Engineer: What surface of the target does this binder cover?

Analyst: A mostly helical face of a DUF222 domain-containing protein from Mycobacteriaceae, along with neighbouring loops. It mixes aromatic and aliphatic side chains with polar and charged ones.

Engineer: The target sequence, possibly one domain of the protein, is: MFGKSQLHDYFKPSDRAEPRALLVSIGVSARAENQATARRLAAIAELFELRRRERGERADWAVDTWAAVGAEVSAALRISLAKAGSYLNYGLAMRRLPGHPRRIHRRRQRDFQG

The starting design, an 89-residue minibinder, is: DFDEEDLRHAQILMREIDQDEDVQRLKRRFDAAQAAYRREIDRQRRGGGDPEAYDRAKKEYREEHKAYMAAQEKAFEIARERLARRLAQ

Predicted starting complex, target first:
């Protein structure tokens, strides 16, 4: 498992010792974590919409779908039902974010020809 | 395709929603009802459940869920509008 390349890297001089380079690496890693979190929450919200369609639940709150997806997320991540519910609410909130003015500025004013 | 900026904006919204007094109160009630309902489900799976207790817990869970989600939706729309105005600056 541990290979010669791993030992070779251990003895190499590292230019990454510079404080500025380390701070860049820290920032890159933090952004990657945030992107993974965003993808996880988006996937949870997508699962909700998939399950909602499968169940045909059209009620505003989709109580049965919410409960089922919460239990699935709880089991998949091995977290409490309360924490899974929070993740689900976050994911659903992400789908409803106000758009960037340039990307989601559509007013749907096709009916107004004044 | 959600990214880091979308996550940051969602965090701003959820922080404001979580600070709303009605949301906080109803979240505590909902969490309690959810736990009670879960306990009755577990008892039923083990063959020891009381049908009346199960039905009461299920009904309370559904009612508290609706109340919590309604409060969250109200707070969400206020927070969403506030964020939209901030982004338009």
């Amino acid at each position: 498992m541990f290979g010669k390349s791993q030992l070779h890297d251990y003895f190499k001089p590292s230019d990454r010792a510079e404080p500025r380079a380390l701070l860049v690496s820290i920032g890159v890693s933090a952004r990657a974590e945030n992107q993974a979190t965003a993808r996880r929450l988006a996937a949870i919200a997508e699962l909700f919409e998939l399950r909602r369609r499968e169940r045909g639940e059209r009620a505003d709150w989709a109580v049965d779908t919410w409960a089922a997806v919460g239990a699935e997320v709880s089991a998949a991540l091995r977290i409490s039902l309360a924490k899974a519910g929070s993740y689900l609410n976050y994911g659903l909130a992400m789908r409803r974010l106000p758009g960037h003015p340039r990307r989601i500025h559509r007013r749907r004013q096709r009916d107004f020809q004044g | 395709d959600f990214d880091e900026e979308d996550l940051r904006h969602a965090q701003i919204l959820m922080r404001e929603i979580d600070q709303d007094e009605d949301v906080q109160r109803l979240k505590r009630r909902f969490d309690a009802a959810q736990a009670a309902y879960r306990r009755e489900i577990d008892r039923q799976r083990r063959g020891g459940g009381d049908p009346e207790a199960y039905d009461r817990a299920k009904k309370e869970y559904r009612e508290e869920h609706k109340a919590y989600m309604a409060a969250q939706e109200k707070a969400f729309e206020i927070a969403r509008e506030r964020l939209a105005r901030r982004l338009a600056q």

Analyst: Every structure and every change in binding here is a computed prediction, unconfirmed by measurement. Each step makes its swaps in the best design so far and is compared with it.

Engineer: Is binding to the target preserved in the R38E variant?

Analyst: Preserved and improved, by prediction. The arginine in binder helix 2 rests against target L81, which the shorter glutamate only grazes, while binder D6 gains contact with target M94. Negative charge may suit this arginine-rich target, though the local contacts don't explain the gain. R38E carries forward.

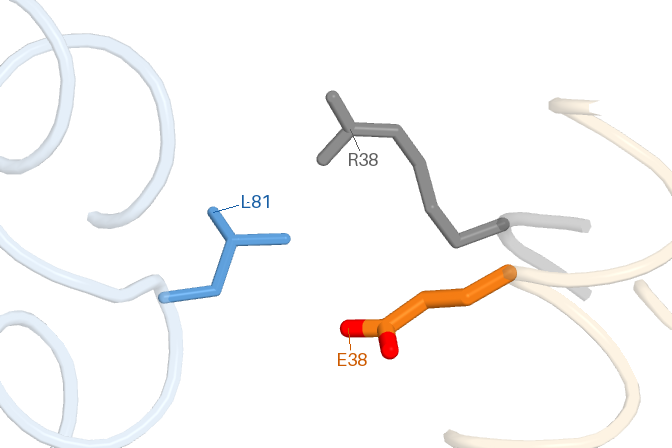
R38E beside target L81, with the old side chain gray, the new one orange and target residues blue. These views use one predicted model apiece and draw its polar contacts as dashes; a bond that most other predictions lack is treated as absent in the text.

Engineer: How would D6T/L13W/L87M change the binder's engagement with the target?

Analyst: It greatly weakens predicted engagement. In binder helix 1, D6 hydrogen-bonds to target H100 and lies against M94 and L97, and binder L13 also covers that leucine. Binder L87, in helix 3, skims target P98. The variant has no reliable placement. Losing the carboxylate or adding a bulky tryptophan could be responsible, and the set is dropped.

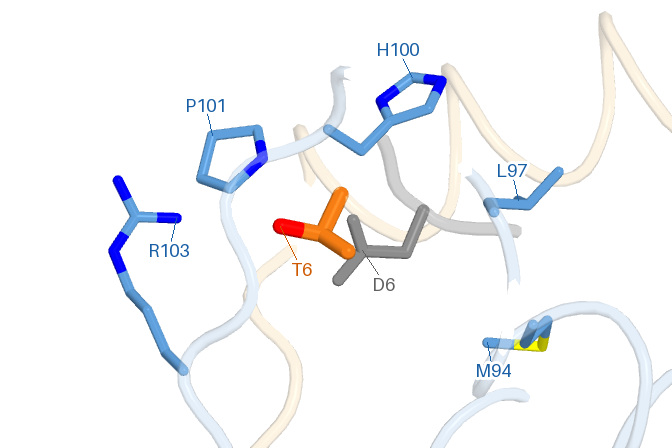
D6T with target M94, L97 and H100.

Engineer: Does L7M/E73K/E77R improve binding to the target?

Analyst: No, it makes predicted binding far worse. Binder L7 touches target T37, while E73 and E77 in binder helix 3 form salt bridges with target R96. Turning both acids positive plausibly repels that arginine, though the methionine may contribute. No convincing bound arrangement emerges, so the swaps are discarded.

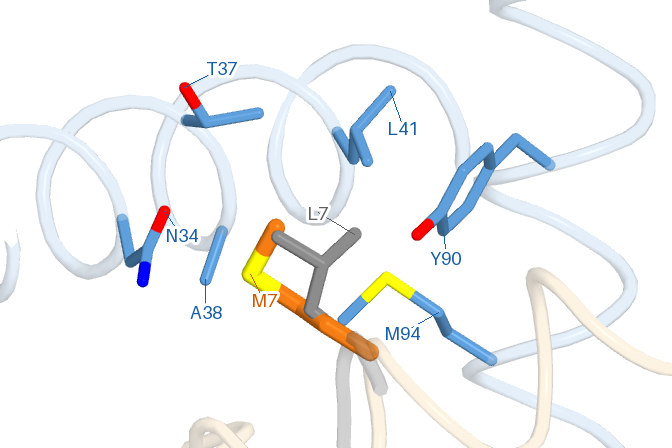
L7M among target N34, T37, A38 and L41.

Engineer: Is L87F likely to make the binder stickier toward the target?

Analyst: No, it's predicted to be less sticky. Near the end of binder helix 3, phenylalanine settles against target P98, which leucine hardly reaches. Binder E38 also gains contact with target L81, but binder M14 loses target N89. Closer packing here may shift the fit elsewhere. Leucine stays.

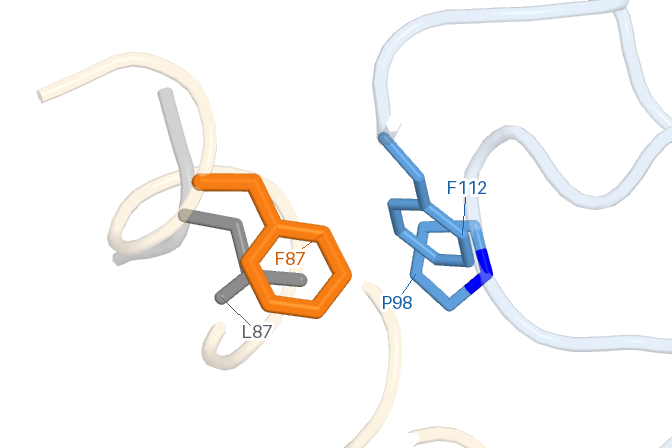
L87F with target P98 and F112.

Engineer: Is binding preserved with L83N/A84Y?

Analyst: No, it's sharply reduced in the prediction. L83 and A84 in binder helix 3 both sit against target P98, and neither replacement keeps a stable contact. Binder R80 also loses its hydrogen bond to the backbone of target R96. Asparagine may be too polar for the proline ring, or tyrosine too large. Neither is kept.

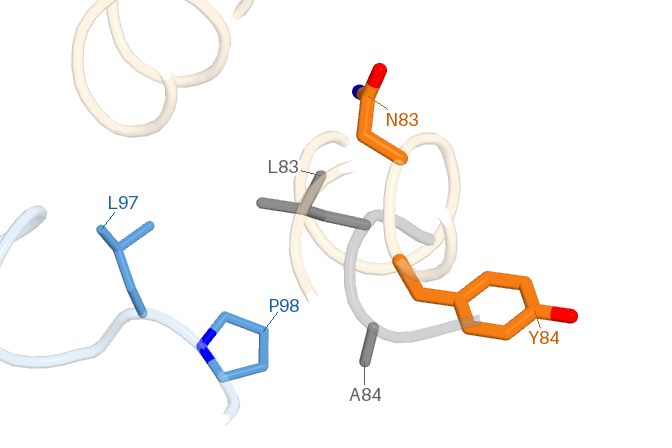
L83N/A84Y near target L97 and P98.

Engineer: How would A10I/H65Y/A70W change engagement?

Analyst: It's expected to weaken it severely. Binder A10 in helix 1 meets target M94, and binder H65 in helix 3 lies against target V63 and W66. Binder A70 has no consistent partner. Every swap adds bulk, so crowding is plausible, but the variant's position is too uncertain to locate a clash. The best design so far stands.

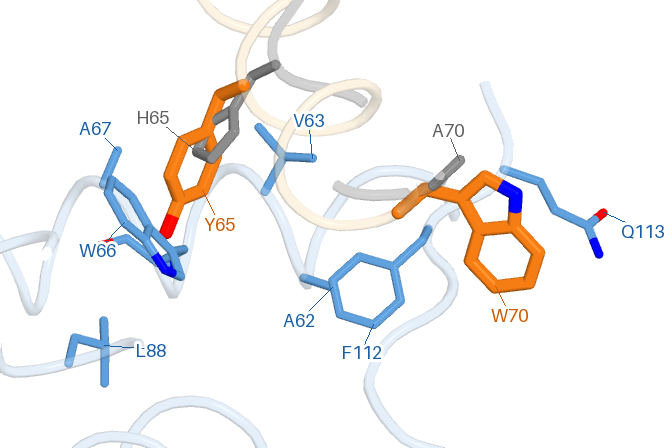
H65Y/A70W, overlaid on the earlier design's pose, with target V63, W66 and A67.

Engineer: Does E4D/Q11R/E73D improve binding?

Analyst: No, computed binding is worse. In binder helix 1, D4 still touches target N34 but lacks glutamate's hydrogen bond, and binder R11 lies on target Y90 as glutamine does. Binder D73 retains the salt bridge to target R96. Binder D6 and A10 both lose target M94, hinting that helix 1 sits differently, perhaps because the acids are shorter. The set is dropped.

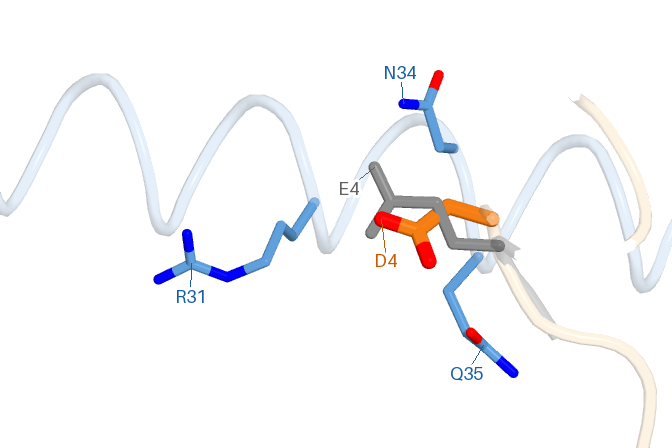
E4D with target R31, N34 and Q35.

Engineer: Is K66L/F76H likely to make the binder stickier?

Analyst: No, it's modelled as far less sticky. In binder helix 3, position 66 trades target D60 for V63. Binder F76 spans target A93 and R96, whereas histidine keeps only the arginine, and binder D6 loses target M94. A smaller, more polar ring may cover this patch poorly, though removing lysine's charge could matter too. Both are discarded.

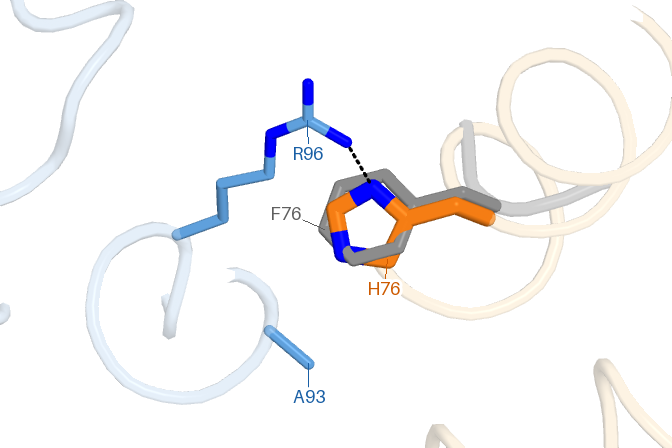
F76H beside target A93 and R96.

Engineer: Is binding preserved in the Q11R/Y61K variant?

Analyst: Preserved and improved, according to the prediction. Binder R11 keeps glutamine's contact with target Y90, and arginine can pair favorably with an aromatic ring. In binder helix 3, Y61 only brushes target W66 and A67, and lysine makes no lasting contact. Q11R also appears in an earlier losing set, and neither swap can take sole credit. Both carry forward with R38E.

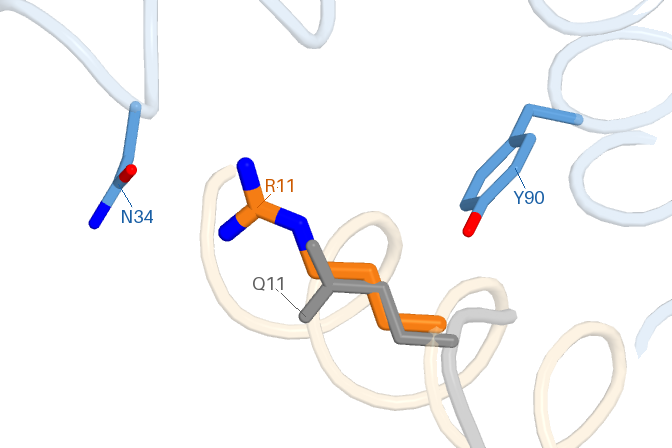
Q11R with target N34 and Y90.

Engineer: How would Y37L change engagement?

Analyst: It leaves predicted engagement about the same. Neither tyrosine nor leucine at this position in binder helix 2 holds a contact with the target, which probably explains the indifference. The best design so far keeps its tyrosine.

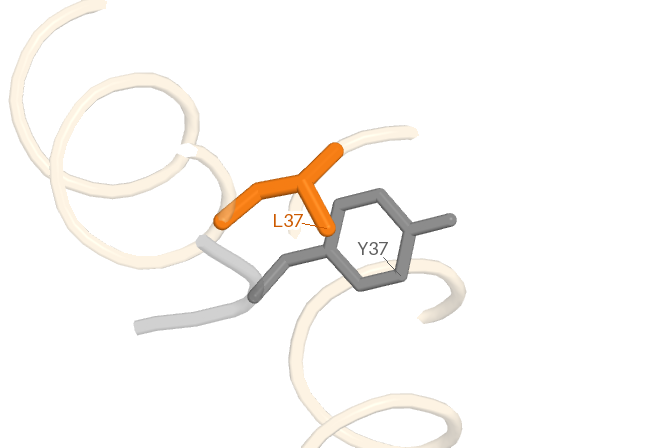
Y37L, with no target residue close enough to be drawn.

Engineer: Does E4R/M14E/Q72E improve binding?

Analyst: No, it makes modelled binding much worse. Binder E4 lies against target R31 and hydrogen-bonds to N34, so arginine there would face a like charge. Binder M14 covers target N89, Y90 and A93, where glutamate would probably be costly to bury. Binder Q72 only grazes target N89. These remain inferences, since the variant has no dependable pose, and it's set aside.

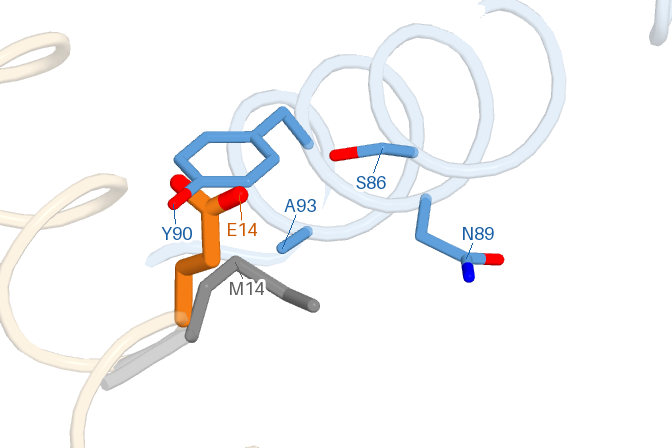
M14E, overlaid on the earlier design's pose, with target N89, Y90 and A93.

Engineer: Is D3W/E73Q/R80P likely to make the binder stickier?

Analyst: No, far less sticky by prediction. D3, in the binder's opening loop, skims target Q35 and A38. E73Q removes a charge paired with target R96. R80P removes a side chain that bonds to the backbone of target R96 and touches P98, and proline may also distort helix 3. The variant can't be placed confidently and is dropped.

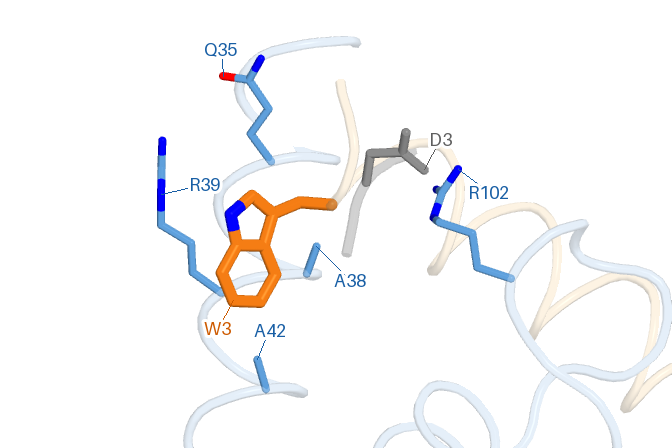
D3W near target Q35, A38 and R39.

Engineer: Is binding preserved with H9A/E38A/F76Y?

Analyst: No, it's predicted to fall steeply. Binder A9 keeps histidine's contact with target L97, while binder A38 loses a faint touch on target L81. Binder Y76 gives up target A93 and hydrogen-bonds to the backbone of target R96. Binder R80 loses its own bond to that backbone, and binder A84 leaves target P98. The hydroxyl may compete with R80, though its effect isn't isolated. None is kept.

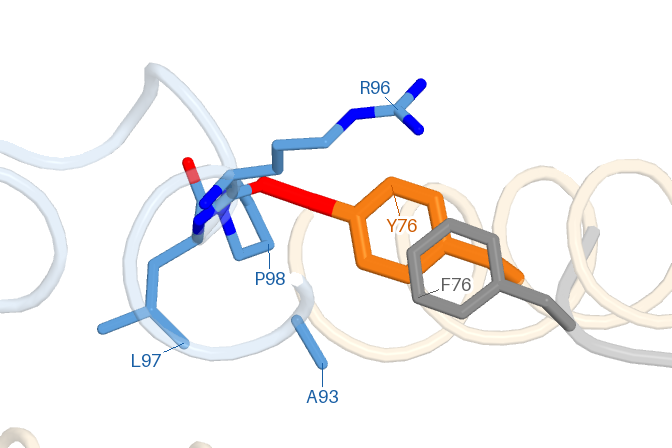
F76Y with target A93, R96, L97 and P98.

Engineer: How would L7K/L13E change engagement?

Analyst: It weakens computed engagement drastically. In binder helix 1, L7 rests on target N34 and T37, and L13 on target L97. Charged replacements would have to shed water to fill these places, which may explain why no trustworthy complex emerges. Both leucines stay.

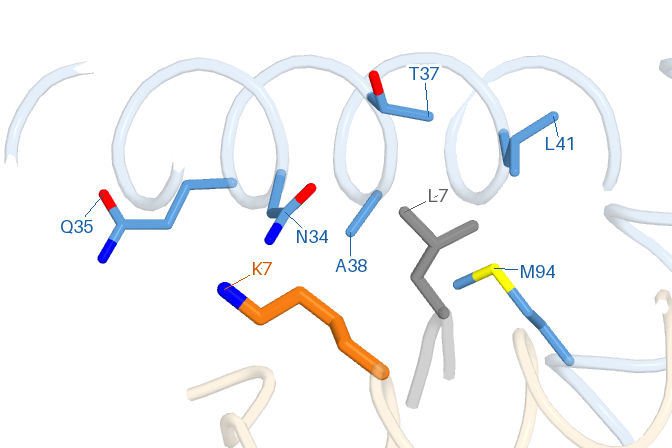
L7K among target N34, T37, L41 and M94.

Engineer: Does A10E/F76D improve binding?

Analyst: No, predicted binding is far worse. Binder A10 sits against target M94, and binder F76 against target A93 and R96. The swaps put acids into largely nonpolar contacts and remove a broad ring, which proximity to the arginine apparently can't offset. The new contacts are too uncertain to describe, and the pair is discarded.

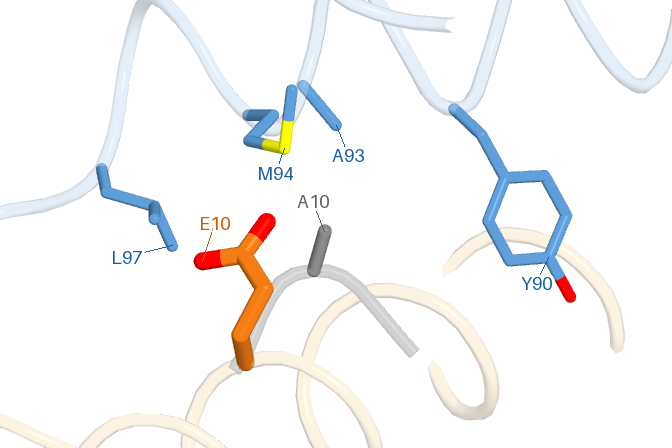
A10E, overlaid on the earlier design's pose, with target Y90, A93, M94 and L97.

Engineer: Is A32E/Y37L/Q72M likely to make the binder stickier?

Analyst: Yes, it's predicted to be stickier. In binder helix 3, Q72 hardly reaches target N89, while methionine lies against both N89 and W61, a good match of flexible nonpolar chain and aromatic ring. Binder positions 32 and 37 have no stable target contact before or after. Binder F30, Q34 and H65 gain target W66, L81 and A67 respectively, although binder E73 loses its salt bridge to target R96. With Y37L neutral alone, Q72M is the most plausible contributor, but it isn't isolated. All three carry forward.

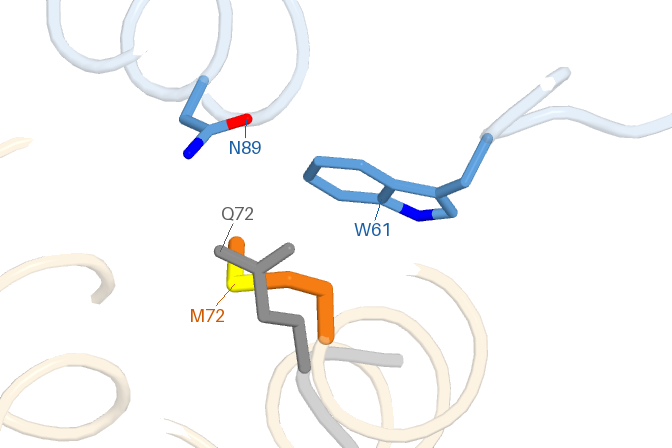
Q72M with target W61 and N89.

Engineer: Is binding preserved in the L13M/K66R/F76Y variant?

Analyst: No, the prediction has it reduced. Binder M13 only brushes target L97 and P98, where leucine sits firmly on L97, and binder R66 loosens lysine's contact with target V63. Binder D6 loses target M94. Binder Y76 keeps the ring's contacts with target W61, A93 and R96 and adds a hydrogen bond to that arginine's backbone, seemingly too little to repay the lost packing. The set is dropped.

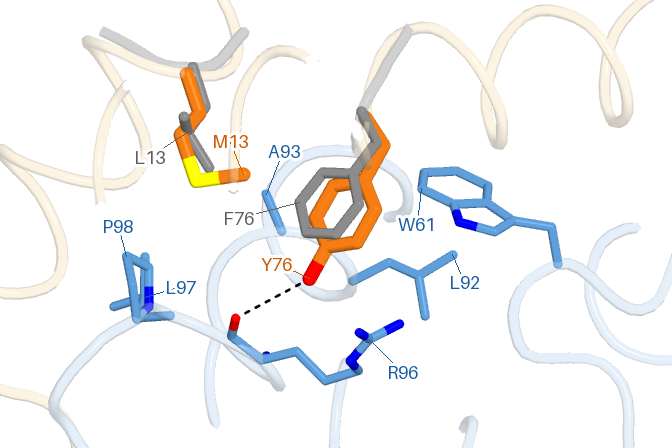
F76Y/L13M with target W61, A93, R96, L97 and P98.

Engineer: Which design comes out best overall?

Analyst: The one carrying Q11R/A32E/Y37L/R38E/Y61K/Q72M. It's predicted to bind far better than the start, with a confidently modelled interface. Its sequence is: DFDEEDLRHARILMREIDQDEDVQRLKRRFDEAQAALEREIDRQRRGGGDPEAYDRAKKEKREEHKAYMAAMEKAFEIARERLARRLAQ

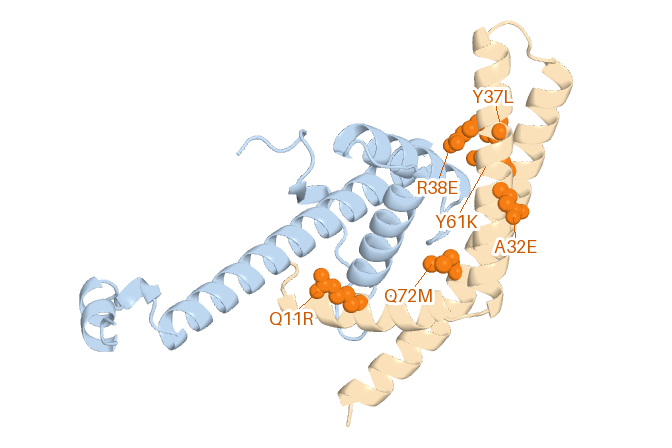
The whole final complex, with the target pale blue, the binder pale orange and side chains that differ from the start as orange spheres.

Engineer: So what does this target want from a binder?

Analyst: The predictions favor close nonpolar packing, mainly from helices 1 and 3. Binder F2 and a small A10 meet target M94, binder L7 and L13 cover target T37 and L97, and binder R11 and M14 lie on target Y90. In helix 3, binder H65, Y68 and M69 gather around target W66, and binder M72 and F76 against target W61, with phenylalanine also covering target A93. Binder L83 and a compact A84 suit target P98.

They also favor matched polar partners: binder E4 with target N34, binder R62 with target D64, and binder E77 and R80 with the side chain and backbone of target R96. The salt bridge from binder E73 appears dispensable, as that residue ends up against target W61.

Most losing swaps come in groups, so the cautions are inferences. The predictions disfavor charges at binder positions 7, 10, 13, 14 and 76, positive residues at 73 and 77, proline at 80, and added bulk at 10, 84 or 87. Above all, they favor adding contacts while keeping the existing nonpolar packing intact.